# Building a nanobody interface on a thioredoxin domain-containing protein

The target is a thioredoxin domain-containing protein from Bacteriovoracales, and the binder is a nanobody. Numbering runs sequentially along each chain shown.

Target sequence: MKKILIPLLFSLNIFAISPGDRAPNFTLTNQESQSISLEDFRGNYVILEWYNFGCPYVRKHYDSKNMQETQLEALSKENVTWLSITSSAKSKQGFIKSPKHAKERLKYERSNAQHLLNDSSGKVGKLYDARTTPQIVIINPAGTIEYIGAIDSIASADMQDIKKATNYVKSSLSSLYSGKKVKPSKTRPYGCSVKY
Starting nanobody: QVQLQESGGGLVQAGGSLRLSCAASGNTFGYIMAGWYRQAPGKERELVAGIVGEDRELYADSVKGRFTISRDNAKNTVYLQMNSLKPEDTAVYYCAVRSLTKSGKGPNYMYWGQGTQVTVSS

Every structure and every binding effect described here was computed, not measured.

## M33Y

The first mutant carried a single swap in CDR1, M33Y. It was predicted to stabilize the complex by a large margin. Met33 had made no lasting contact with the target, whereas Tyr33 lay against Leu72, Leu75 and Ser76 on a target helix. A broad aromatic ring with a polar edge probably suits this mostly greasy patch. Nearby, the binder's Asp55 also gained a salt bridge with the target's Arg110. M33Y was carried forward as the current lead.

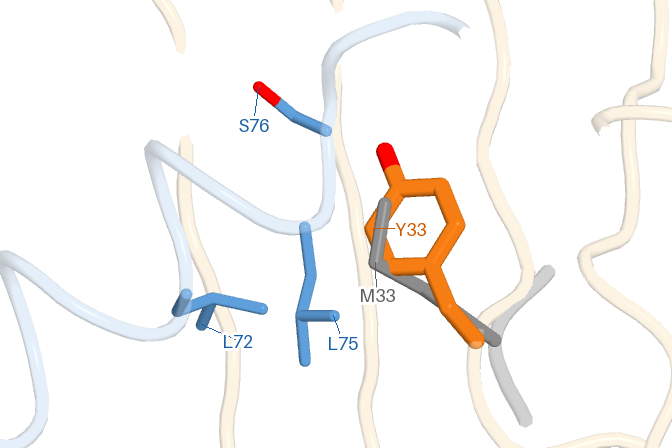
M33Y, with the old side chain in gray, the new one in orange and target residues Leu72, Leu75 and Ser76 in blue. Here and below, any dashes link polar atoms that lie close in one sampled model; only those that persist from model to model count as bonds in the text.

## Y33W, R56L, L58F and K105S

The next mutant combined Y33W in CDR1, R56L and L58F in CDR2, and K105S in CDR3. Together they were predicted to destabilize the complex strongly, so the lead stood. Trp33 kept Leu72 and Ser76 but lost Leu75, and Phe58 kept Leu72 but lost Glu73. Ser105 exchanged packing on Ile36 for a hydrogen bond to Asp40. Arg56 had hydrogen-bonded to Asn112 and the backbone of Ser111; leucine cannot do either, which may be part of the cost.

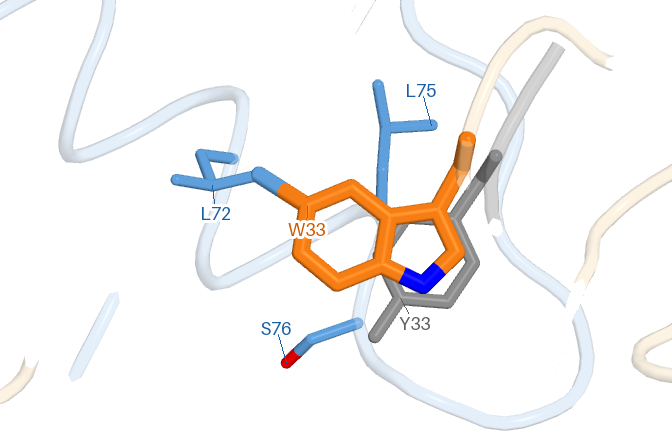
Y33W beside target residues Leu72, Leu75 and Ser76.

## P107K

This mutant changed one CDR3 residue, P107K. The predicted effect was negative. Pro107 had nestled against Phe41, Arg42 and Asn44 of the target, while Lys107 touched only Gly43. Neighboring Tyr109 lost its packing on Gly43 and Asn79, and the backbone pairing between Met110 and the target's Glu78 disappeared. A likely reason is that lysine brings a positive charge close to Arg42. Pro107 stayed.

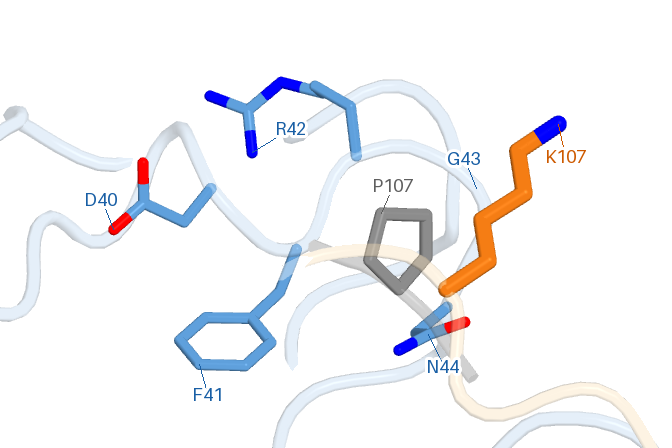
P107K beside target residues Asp40, Phe41, Arg42, Gly43 and Asn44.

## G104T, G106L and Y109R

Three CDR3 swaps came together here: G104T, G106L and Y109R. The set was expected to hurt binding, and none was kept. Gly104 lost its backbone hydrogen bond to His115, and Tyr109 its packing on Gly43 and Asn79. Leu106 found no stable partner. Contacts made by Arg98, Asn108 and Met110 were lost as well. Any side chain at 104 may crowd a spot where the loop backbone runs close to the target, though this set cannot single that out.

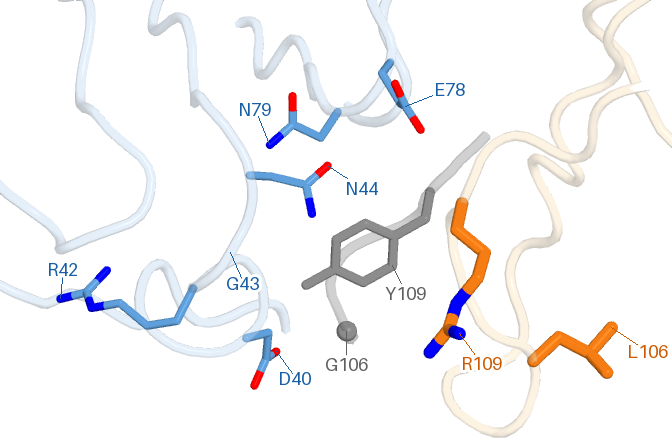
Y109R and G106L beside target residues Asp40, Arg42, Gly43, Asn44, Glu78 and Asn79.

## Y33F, L58D and P107A

This mutant joined Y33F in CDR1, L58D in CDR2 and P107A in CDR3. Predicted affinity decreased sharply, and the lead was unchanged. Phe33 held Leu72 and Ser76 but not Leu75. Asp58 still met Leu72 but no longer Glu73, and Ala107 reached only Gly43. New contacts from Arg98 to Val80 and from the backbone of Gly106 to Asp40 did not make up the difference. Placing a negative charge against greasy Leu72, near Glu73, is a plausible contributor.

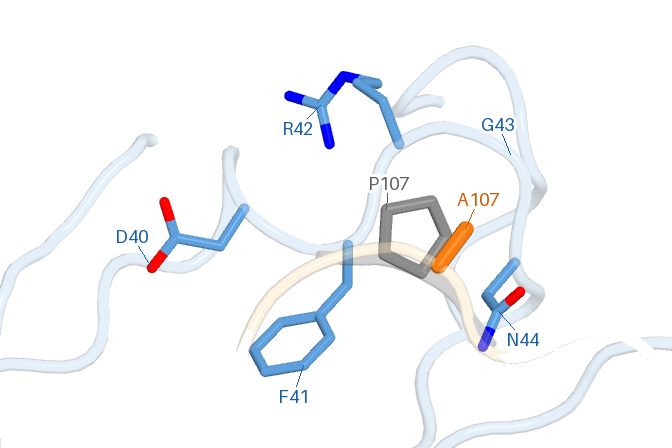
P107A beside target residues Asp40, Phe41, Arg42, Gly43 and Asn44.

## L58T, G104T and Y109N

Here L58T in CDR2 was paired with G104T and Y109N in CDR3. The combination was predicted to diminish binding, so all three were dropped. Thr58 kept Leu72 but lost Glu73, Thr104 gave up the backbone hydrogen bond to His115, and Asn109 made no lasting contact. Threonine is smaller and more polar than leucine, which probably makes it a weaker partner for Leu72.

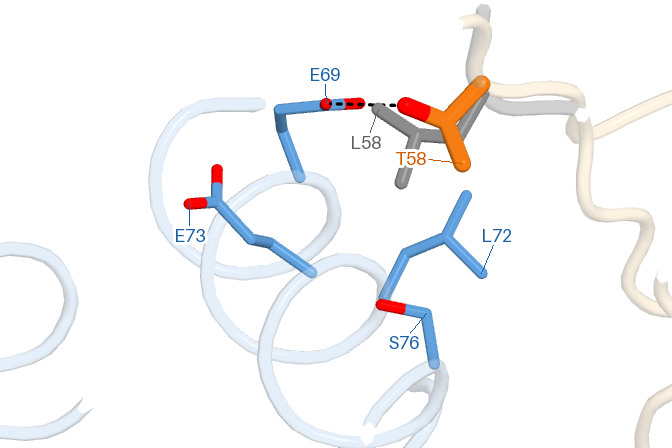
L58T beside target residues Glu69, Leu72, Glu73 and Ser76.

## R56E, L58N, K105T and Y109F

This mutant carried R56E and L58N in CDR2 with K105T and Y109F in CDR3. It was expected to hurt binding badly, and the lead held. Glu56 kept the hydrogen bond to Asn112 but lost Arg110 and Ser111. Asn58 kept only Leu72, and Phe109 lost Gly43 and Asn79. Thr105, by contrast, rested on both Gln34 and Ile36. Polar asparagine against Leu72 may be one weakness, but the swaps cannot be separated.

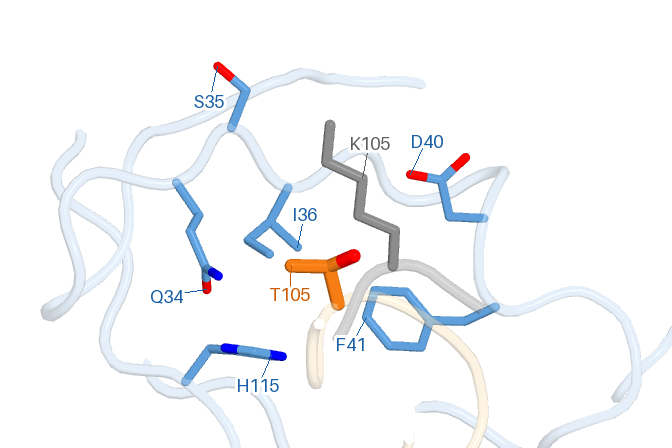
K105T beside target residues Gln34, Ser35, Ile36, Asp40, Phe41 and His115.

## Y33A, G104R, N108M and Y109W

Four swaps were made at once: Y33A in CDR1, and G104R, N108M and Y109W in CDR3. The predicted effect was strongly negative, and none was retained. Ala33 lost all contact with the helix. Met108 gave up hydrogen bonds to Asn44 and Thr81 for packing on Gln114, while Trp109 kept Asn79 but not Gly43. Alanine is probably just too small to fill the space beneath Tyr33.

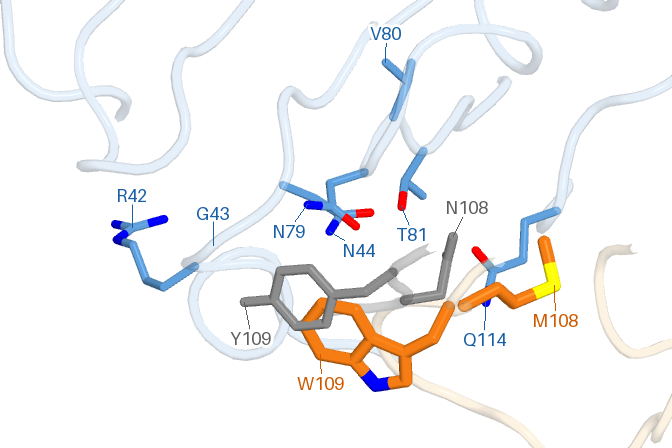
N108M and Y109W beside target residues Arg42, Gly43, Asn44, Asn79, Val80, Thr81 and Gln114.

## V52S, R56N, R98L and N108R

This mutant combined V52S and R56N in CDR2 with R98L and N108R in CDR3. Predicted affinity increased, and all four swaps joined the current lead. Ser52 traded packing on Leu72 for a hydrogen bond to Asn112. Asn56 kept its own bond to Asn112 and added contact with Gln68. Leu98 still covered Leu75 despite losing Arg98's hydrogen bonds, and Arg108 reached Gln114. Tyr109 lost its contacts, and Asp55 its salt bridge with Arg110. Removing Arg56's positive charge from beside Arg110 may have helped, but no single swap can take the credit.

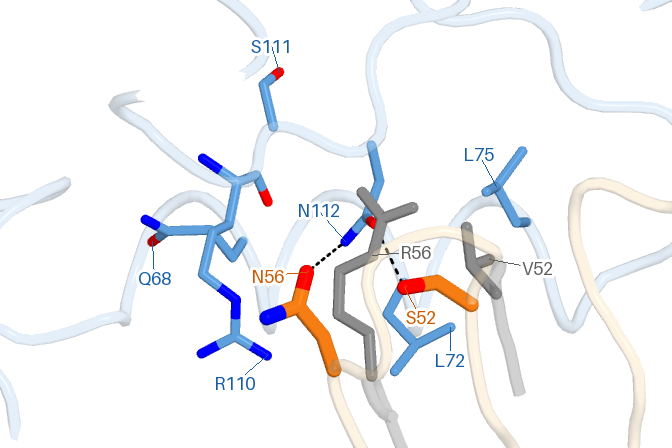
R56N and V52S beside target residues Gln68, Leu72, Leu75, Arg110, Ser111 and Asn112.

## I32V

A single CDR1 swap followed, I32V. It was predicted to leave binding essentially unchanged, and Ile32 was kept. Ile32 had touched Leu75, which the shorter valine did not reach. Trp112 gained a hydrogen bond to Glu78, while Arg108 lost its backbone bond to Asn44. These small exchanges may simply have offset one another.

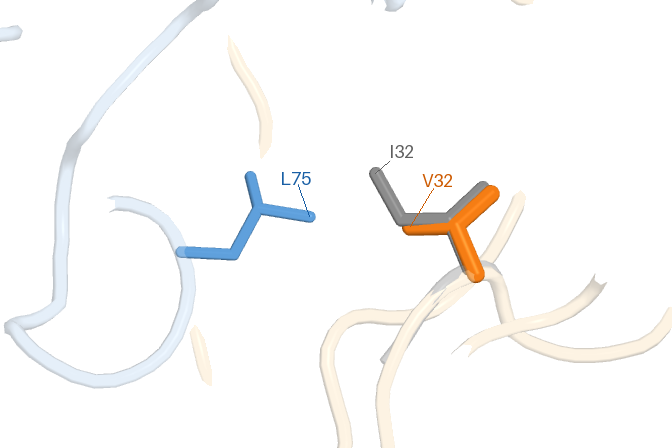
I32V beside target residue Leu75.

## P107A alone

P107A, seen earlier in a larger set, was now made alone on the newer lead. The predicted effect was close to nil, so proline remained for the moment. Ala107 still lay against Phe41 and Asn44, and its backbone paired with that of Asp40. Both residues are small and uncharged, which fits the even result.

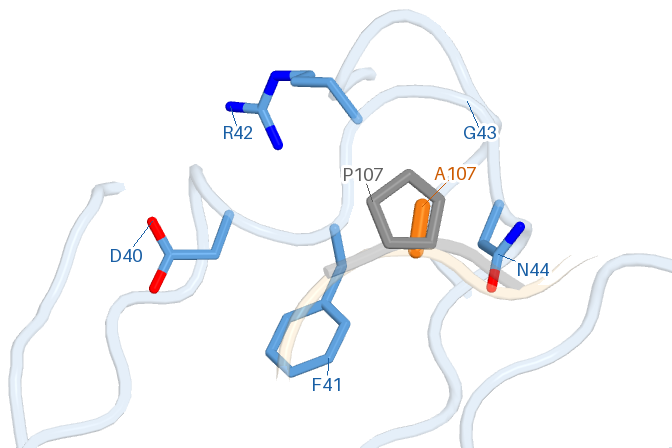
P107A beside target residues Asp40, Phe41, Arg42, Gly43 and Asn44.

## E54V, G106F and P107A

This mutant joined E54V in CDR2 to G106F and P107A in CDR3. It was predicted to boost binding, and all three swaps were carried forward. Val54 kept Glu54's backbone hydrogen bond to Arg110 and its packing there. Phe106 settled against Asp40 and Phe41, where glycine had offered almost nothing, while Ala107 touched the target only lightly. Since P107A alone had been neutral, the gain probably depends on the other two swaps. Aromatic contact with Phe41 is a reasonable explanation, though E54V was not tested apart.

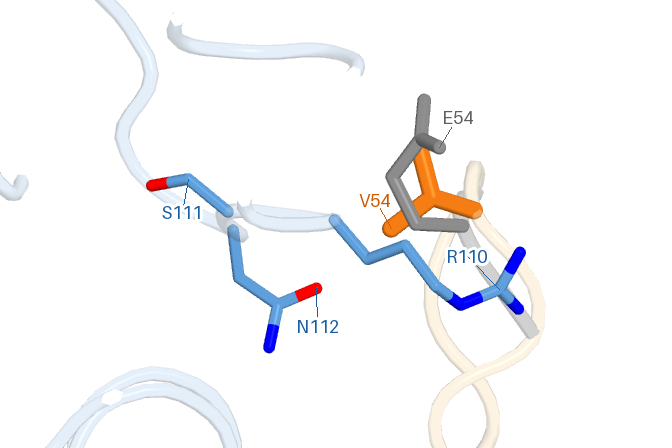
E54V beside target residues Arg110, Ser111 and Asn112.

## V54T, E57T and G104S

The next mutant placed V54T and E57T in CDR2 and G104S in CDR3. Together they were predicted to destabilize the complex, and the lead stayed put. Thr54 actually gained hydrogen bonds, to Asn112 and the backbone of Arg110, and position 57 scarcely met Leu72 either way. The losses lay elsewhere: Asn56's bond to the backbone of Arg110, and backbone bonds from Ser103 to Gln34 and from Lys105 to Gln114. The last two flank position 104, so G104S is a suspect, not a proven cause.

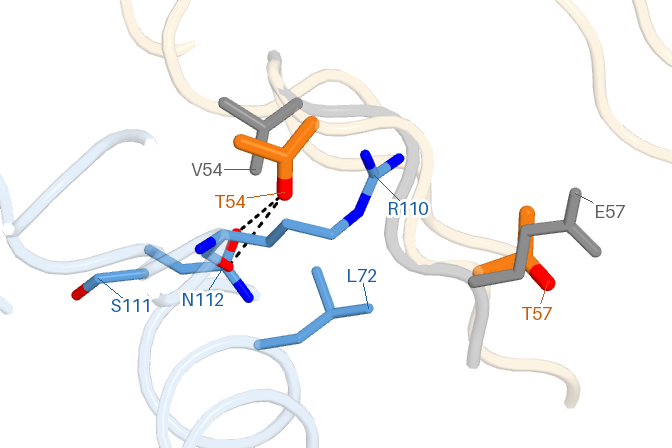
V54T and E57T beside target residues Leu72, Arg110, Ser111 and Asn112.

## G104R

This mutant tested position 104 by itself, with G104R. It was expected to hurt binding, and Gly104 was retained. The same two backbone hydrogen bonds vanished, Ser103 to Gln34 and Lys105 to Gln114, while Ile32 gained contact with Gln114. Arginine's bulk probably disturbs the loop here, since glycine has no side chain to accommodate.

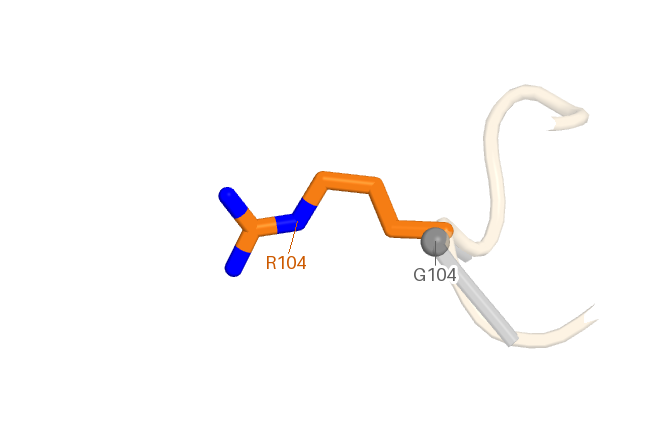
G104R, with no target residue close enough to be drawn.

## K102P

The last mutant made one CDR3 swap, K102P. Predicted binding was essentially unaltered, and Lys102 was kept. Neither residue made lasting contact with the target, which fits the flat result.

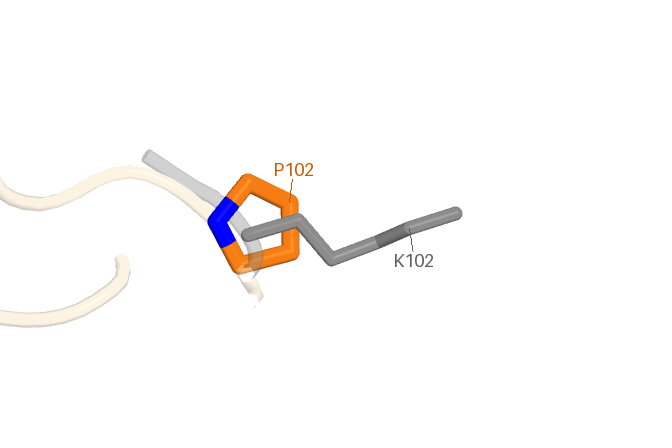
K102P, with no target residue close enough to be drawn.

## The final design

The best design overall was therefore the lead set by E54V, G106F and P107A, which also carries M33Y, V52S, R56N, R98L and N108R. It is predicted to bind far better than the starting nanobody.

Final nanobody: QVQLQESGGGLVQAGGSLRLSCAASGNTFGYIYAGWYRQAPGKERELVAGISGVDNELYADSVKGRFTISRDNAKNTVYLQMNSLKPEDTAVYYCAVLSLTKSGKFARYMYWGQGTQVTVSS

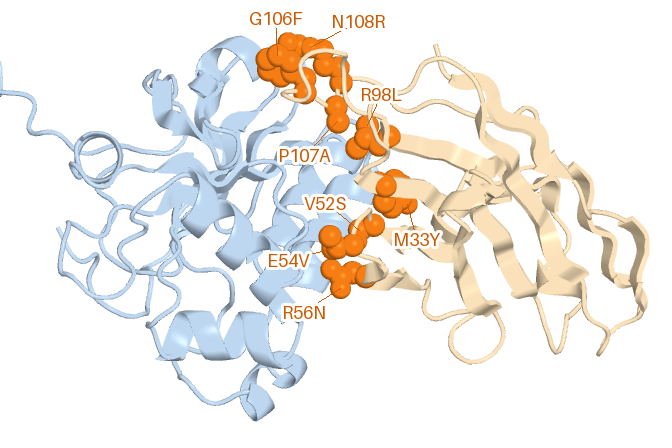
The whole final complex, with the target in pale blue, the binder in pale orange and the side chains that differ from the start as orange spheres.

## What this target wants from a binder

The predictions favor a tyrosine at binder position 33, against the target's Leu72, Leu75 and Ser76. This is the clearest lesson, because M33Y was tested alone. Tryptophan, phenylalanine and alanine there appeared only in losing combinations. Leucine at 58 suits Leu72 and Glu73; phenylalanine, aspartate, threonine and asparagine all came in losing sets, so the preference is consistent but not isolated.

Near Arg110 and Asn112, the favored set has small polar side chains at 52 and 56 and valine at 54, although these swaps arrived in groups. Adding positive charge beside Arg110 looks unwise.

In CDR3, glycine at 104 is best left alone: arginine hurt by itself, and threonine and serine fared no better in company. Position 107 favors a small, uncharged residue and disfavors lysine. Phenylalanine at 106 probably helps by covering Phe41. Lysine at 105 contacts Gln34 and Ile36, and its replacements appeared only in losing sets. Tyrosine at 109 is less certain, since the design improved even as that residue lost its contacts. Positions 32 and 102 tolerated the single changes tried, so they offer little leverage.